The target is the ADP compounds hydrolase NudE from Escherichia coli.

Target sequence: MSKSLQKPTILNVETVARSRLFTVESVDLEFSNGVRRVYERMRPTNREAVMIVPIVDDHLILIREYAVGTESYELGFSKGLIDPGESVYEAANRELKEEVGFGANDLTFLKKLSMAPSYFSSKMNIVVAQDLYPESLEGDEPEPLPQVRWPLAHMMDLLEDPDFNEARNVSALFLVREWLKGQGRV

Starting binder sequence: MTEKERRRDALLRAIKKLRDDPVESDAARRELERAVAALVAEIGDPTTRANFRQLLEDYRDANGEDRLETLKSLRRLARAQ

Computed backbone of the complex, before any changes:
Amino acid sequence: MSKSLQKPTILNVETVARSRLFTVESVDLEFSNGVRRVYERMRPTNREAVMIVPIVDDHLILIREYAVGTESYELGFSKGLIDPGESVYEAANRELKEEVGFGANDLTFLKKLSMAPSYFSSKMNIVVAQDLYPESLEGDEPEPLPQVRWPLAHMMDLLEDPDFNEARNVSALFLVREWLKGQGRV
Amino acid sequence: MTEKERRRDALLRAIKKLRDDPVESDAARRELERAVAALVAEIGDPTTRANFRQLLEDYRDANGEDRLETLKSLRRLARAQ
């Protein structure tokens, strides 16, 4: 068996930039071989997020939402942060009600993803939502989120859609497809 | 109007200022902290008090959209009071 990796020692952490929405830290590291490096990261957080993949009548429900980073409307799945005291499933159901107008009686966890672990600590929990019932909660989005119903029979055609690009959405699509194959549903 | 309701409304106003203001000032941040403390003083449930304190820490540590989403979480908890 190979030996366990030894994490570098953090020698110093210092805030080097701050804006309204971002705090950037410099991190001085000494690796187990004595090599020293200075890296930068976004200040770590313990908040995790949930991404909800709703399935109804053999269709996925997606939304369109403006992304300021790309200055475009991205096609993707509903997502949001988990509140203190919420389970992954409670947060998934709440976000689904806020953004899509449905609750779900059947929620299945698939996988927790990291996004950009070299500089960003965020984790995303992928949850499938089924057995939907109408129930809305007031959301906080600046504009309505248009919904798109997409047939499961052609779910992988989303990879051809020019608006379906974000890595977590693509990952969720593959995870859900594999899960559905295991059930004989695709 | 109860004292809890007035303090809840003050917190909601402090949250709105931070969401509408693209440059977070120390004054706006301190107003949020004071409004949370004031409302928490009217809350008997220790779990709810702990959740408010956790959200305030999360706000301080959040980056990007997570900072705005944490304000959304604070608003949601405040509205439930």
């Amino acid at each position: 068996m190979s030996k366990s990796l030894q994490k570098p020692t953090i020698l110093n952490v210092e805030t080097v930039a701050r804006s309204r929405l971002f705090t950037v830290e410099s991190v001085d590291l000494e690796f187990s071989n004595g090599v020293r490096r200075v890296y930068e990261r976004m200040r770590p957080t313990n908040r995790e997020a949930v991404m909800i993949v709703p399935i109804v009548d053999d269709h996925l429900i997606l939304i369109r939402e403006y992304a300021v980073g790309t200055e475009s409307y991205e096609l993707g799945f509903s997502k949001g942060l988990i509140d203190p005291g919420e389970s992954v499933y409670e947060a998934a159901n709440r976000e689904l009600k806020e953004e899509v107008g449905f609750g779900a009686n059947d929620l299945t966890f698939l996988k927790k993803l990291s996004m950009a672990p070299s500089y960003f600590s965020s984790k995303m929990n992928i949850v499938v939502a089924q057995d939907l019932y109408p129930e809305s909660l007031e959301g906080d989005e600046p504009e309505p989120l248009p919904q798109v119903r997409w047939p499961l029979a052609h779910m992988m055609d989303l990879l051809e859609d020019p608006d379906f690009n974000e890595a977590r959405n693509v990952s969720a699509l593959f995870l859900v497809r594999e899960w559905l194959k295991g059930q004989g549903r695709v | 109007m109860t004292e809890k309701e007035r303090r809840r409304d003050a917190l909601l106003r402090a949250i709105k200022k931070l969401r509408d203001d693209p440059v977070e000032s120390d004054a706006a941040r301190r107003e949020l902290e004071r409004a949370v403390a004031a409302l928490v003083a009217e809350i008997g449930d220790p779990t709810t008090r702990a959740n408010f304190r956790q959200l305030l820490e999360d706000y301080r540590d959040a980056n990007g959209e997570d900072r705005l989403e944490t304000l959304k979480s604070l608003r949601r908890l405040a509205r439930a009071q």

Every structure and binding outcome described here is predicted by computation rather than measured.

## Step 1: D21->A, F52->L, R67->K

In the starting binder, D21 hydrogen-bonds through its backbone to target R20, F52 has no lasting target contact, and R67 bonds to the backbone of target R20 while resting against target L21. With D21->A, F52->L and R67->K together, predicted affinity rises sharply, and this variant becomes the current lead. A21 keeps the backbone bond, L52 stays out of contact, and K67 retains only the packing. These contacts do not explain the gain, and this step cannot apportion the credit.

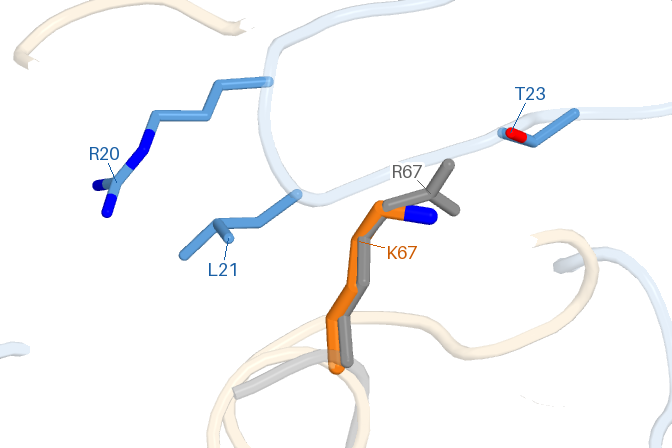
R67->K near target R20, L21 and T23, with the old side chain gray, the new one orange and target residues blue. In every panel, a dashed line is a polar contact in that particular model; a bond that most other predictions lack is treated as absent in the text.

## Step 2: A21->E

Binder A21 lies in a loop and meets target R20 through its backbone. The A21->E mutant looks like a setback in the prediction and is dropped. The backbone bond persists; elsewhere, binder R19 loses its bond to target R20 and binder R75 gains a salt bridge with target D140. Glutamate forms no salt bridge itself, so its charge may go unrewarded.

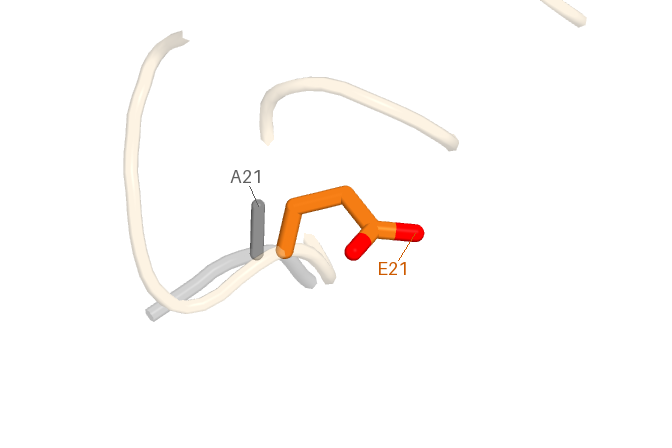
A21->E, with no target residue near enough to draw.

## Step 3: G64->W

G64, in the loop between binder helices 3 and 4, shares a backbone-to-backbone hydrogen bond with target L21. One would expect the G64->W variant to bind far more weakly than the current lead, which is retained. The mutant cannot be placed reliably on the target. Glycine allows tight turns and close backbone approach, and tryptophan plausibly obstructs one or both.

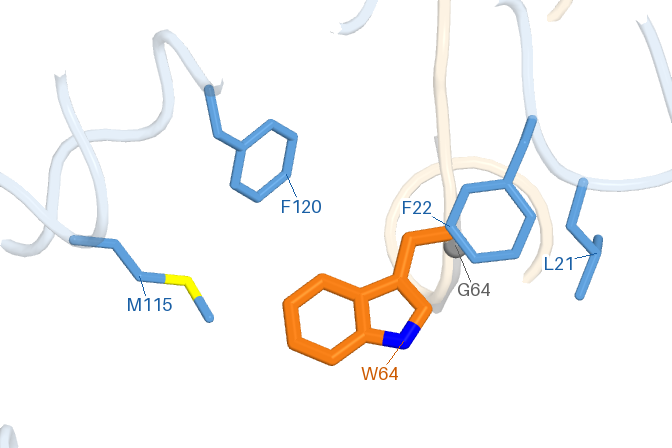
G64->W among target L21, F22, M115 and F120.

## Step 4: K17->H, N63->D, K72->R

Binder N63 lies against target F22 and M42 and hydrogen-bonds to the backbone of target T23 and R43. Binder K72, on helix 4, touches target D140 and pairs with target E141, while K17 has no regular partner. With all three mutations, predicted affinity falls steeply, and none is kept. No dependable binding geometry emerges. N63->D is a reasonable suspect, since aspartate's side chain cannot donate hydrogen bonds, but its effect is not isolated.

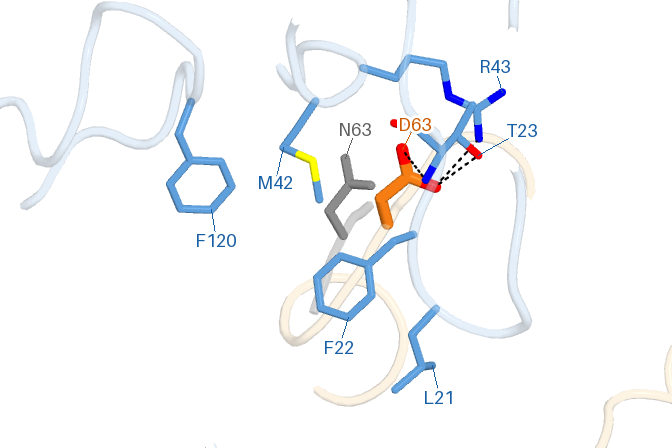
N63->D near target F22, T23, M42 and R43.

## Step 5: N63->W, G64->N, K72->N

These mutations replace binder N63 and G64, which both hold the target backbone, and K72, the partner of target E141. The mutant looks like a large loss in modelled binding and is discarded. Its placement is uncertain, so disruption of the loop's close fit is only an inference.

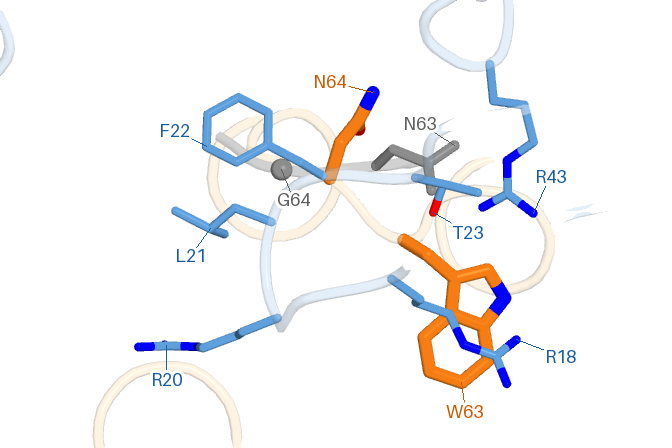
N63->W and G64->N near target L21, F22, T23 and R43, with the old binder overlaid on the new pose.

## Step 6: A21->Q, R29->F, E69->Q

Binder A21 bonds to target R20, R29 on helix 2 has no consistent contact, and E69 on helix 4 leans on target L81 near the like-charged target E95. One would expect this variant to bind more weakly than the current lead, which stands. Q21 and Q69 preserve the bond and the packing, while binder R60 moves near the like-charged target R43. Any benefit from neutralizing E69 is apparently outweighed, though the responsible mutation is unknown.

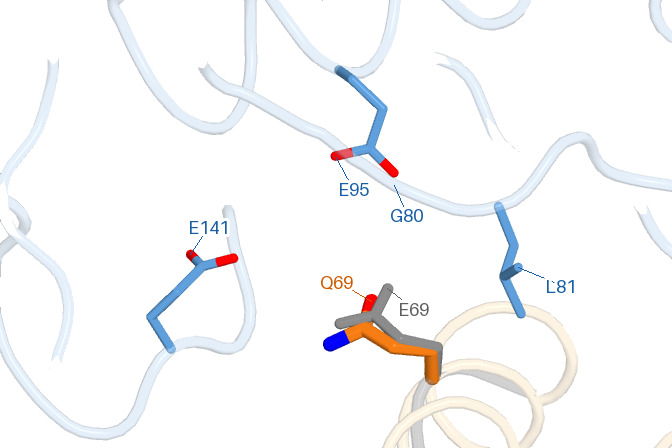
E69->Q near target G80, L81, E95 and E141.

## Step 7: N51->M

N51, on binder helix 3, sits against target P84. With N51->M, computed affinity falls, so asparagine stays. Methionine still touches the proline, but the backbone bond from binder R60 to target R43 disappears. The longer side chain may shift how the helix sits.

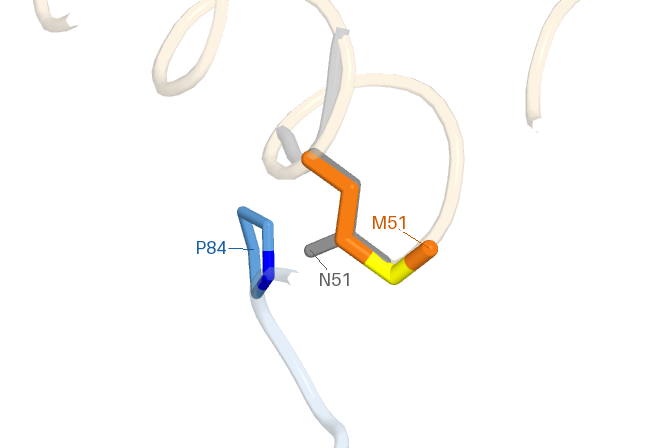
N51->M beside target P84.

## Step 8: K4->R, N51->Q, K67->R

Binder K4 has no persistent contact, whereas N51 touches target P84 and K67 touches target L21. In the prediction, the triple mutant looks like a step backward, and it is set aside. Q51 adds a hydrogen bond to the backbone of target P84 and R67 regains one to target R20, but binder Q54 loses its packing against the proline. Extra hydrogen bonds need not improve a design, perhaps because they displace neighboring contacts.

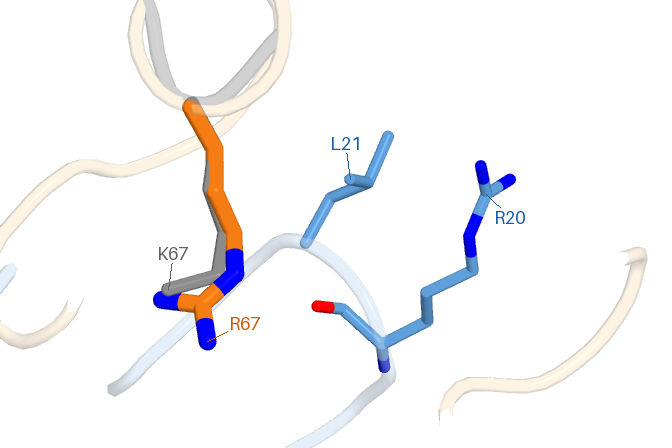
K67->R beside target R20 and L21.

## Step 9: A21->D

This mutation restores the starting residue at binder position 21, whose backbone bonds to target R20. One would expect the A21->D variant to bind more weakly than the current lead, so alanine remains. The bond survives, but binder R60 loses its bond to target R43 and binder R29 approaches the like-charged target R18. The reversal suggests that alanine contributes to the gain in step 1. A small, nonpolar residue may suit this loop, consistent with the glutamate and glutamine variants.

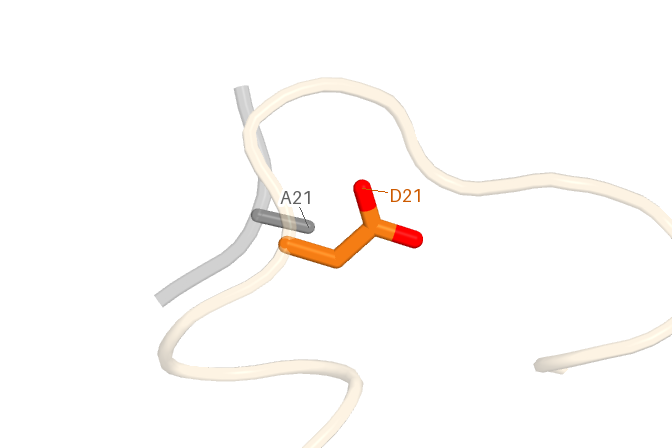
A21->D, with no target residue within drawing range.

## Step 10: K72->D

Binder K72 rests on target D140 and forms a salt bridge with target E141. With K72->D, predicted affinity rises slightly, and the variant becomes the current lead. D72 still touches target D140, despite their like charges. That target aspartate exchanges its salt bridge with binder R19 for one with binder R75, and binder E69 gains packing against target G80 and a hydrogen bond to the backbone of target L81. These adjustments may just outweigh the repulsion.

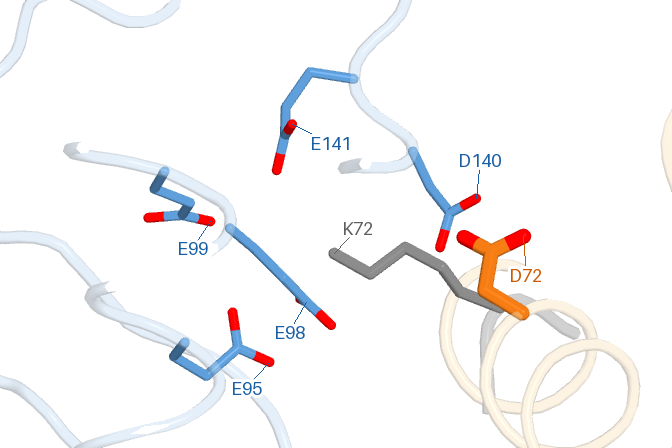
K72->D near target E95, E98, E99, D140 and E141.

## Step 11: R7->K

R7, on binder helix 1, makes no sustained target contact. The R7->K mutant looks like a wash in predicted binding and is not adopted. Binder R19 gains a bond to the backbone of target D140, but K7 remains unengaged, which probably explains why the conservative exchange matters little.

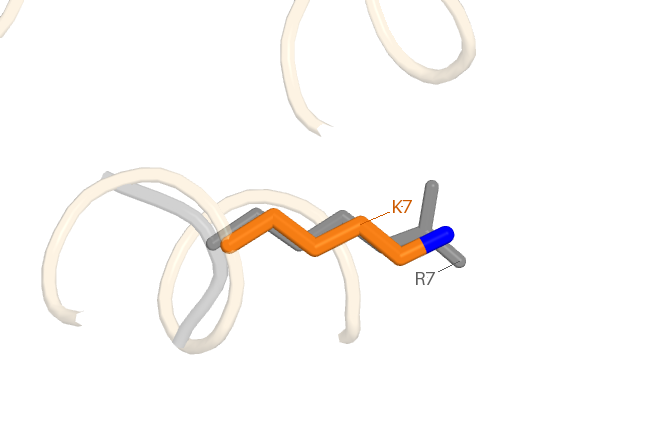
R7->K, with no target residue close enough to show.

## Step 12: N63->W

Binder N63 combines packing against target F22 and M42 with bonds to the backbone of target T23 and R43. One would expect the N63->W variant to bind far more weakly than the current lead, and it is rejected. Tryptophan keeps the packing and reaches target F120, but forfeits both hydrogen bonds. Binder R60 and D61 also lose contacts with target R43, and bonds around target R20 rearrange. Added hydrophobic surface seems a poor substitute for the small amide.

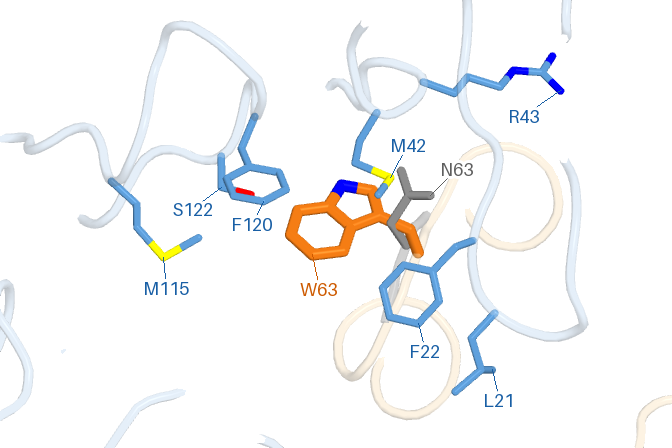
N63->W among target F22, M42, R43 and F120.

## Step 13: V40->G

V40, on binder helix 2, has no stable contact with the target. With V40->G, modelled affinity rises slightly, making this the current lead. G40 has no such contact either, so the interface offers no explanation, and glycine ordinarily destabilizes helices.

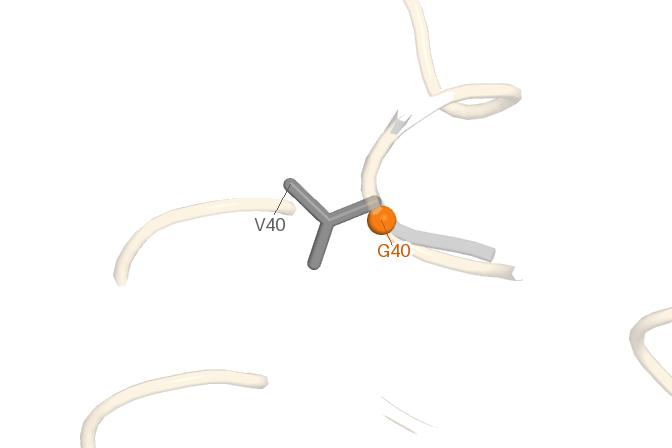
V40->G, with no target residue near enough to appear.

## Step 14: N63->S, L68->R, D72->K

Binder N63 holds the backbone of target T23 and R43, L68 lies against target L21, and D72 touches target D140. The triple mutant looks like a major setback in predicted binding and is not retained. Its position on the target is unresolved. Serine may be too short for asparagine's bonds, and arginine may suit a leucine contact poorly, but the effects cannot be separated.

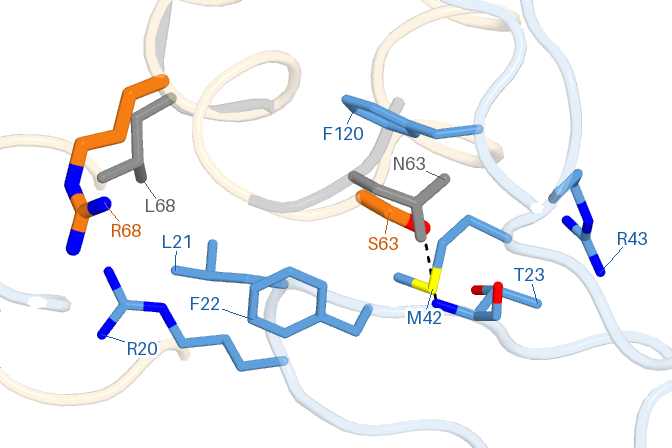
N63->S and L68->R near target L21, F22, T23, M42 and R43.

## Step 15: V23->Y, A62->M, T70->Y

Binder loop residues V23 and A62 only graze target R20 and L21, respectively, while T70 on helix 4 hydrogen-bonds to target R47. One would expect this variant to bind much more weakly than the current lead, which is unchanged. No trustworthy arrangement of the complex is found. All three side chains grow, making crowding a plausible cause.

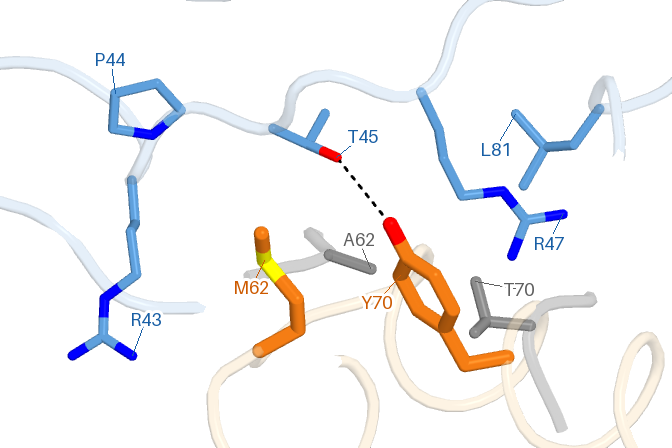
T70->Y and A62->M near target R43, P44, T45, R47 and L81.

## Step 16: N51->Y

Binder N51 shares the surface of target P84 with binder Q54 and L55. With N51->Y, predicted affinity falls, and the mutation is dropped. Tyrosine covers target P84 and G85, and binder R76 gains a salt bridge with target D140, but binder Q54 and E69 lose their packing against target P84 and G80, respectively. As with methionine and glutamine, a larger residue appears to unsettle other contacts.

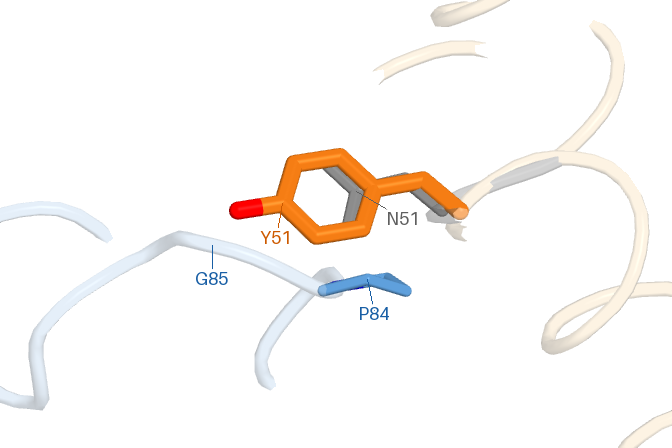
N51->Y beside target P84 and G85.

## The resulting design

The best design overall carries D21->A, V40->G, F52->L, R67->K and K72->D. It is predicted to bind far better than the starting binder, with moderate confidence in the modelled interface.

Final binder sequence: MTEKERRRDALLRAIKKLRDAPVESDAARRELERAVAALGAEIGDPTTRANLRQLLEDYRDANGEDKLETLDSLRRLARAQ

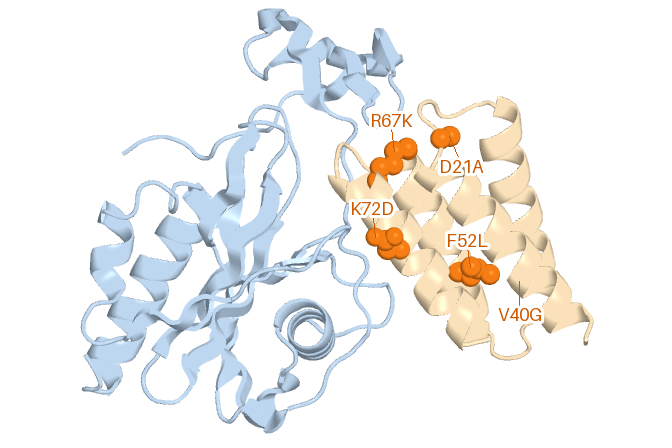
The whole final complex, with the target pale blue, the binder pale orange and side chains that differ from the start as orange spheres.

The predictions most clearly favor a compact binder loop that hydrogen-bonds to the target backbone, with asparagine at 63 and glycine at 64. They also prefer alanine to acidic residues at binder position 21, and asparagine to larger residues at 51.

The favored design packs binder K67 and L68 against target L21, and binder D66 and E69 against target L81. Binder D58 and D61 pair with target R47 and R43, while the small hydroxyl residues T70 and S73 bond to target R47. Binder R75 meets target D140, and binder R76 meets target D83 and E98. These positions are not tested individually, so their preferences are less certain.

The predictions argue against bulk at binder positions 51, 63 and 64, and more tentatively against enlarging 23, 62 and 70 together. They also caution against matching charges one residue at a time: at binder position 72, aspartate is slightly favored over lysine despite the acidic target surface.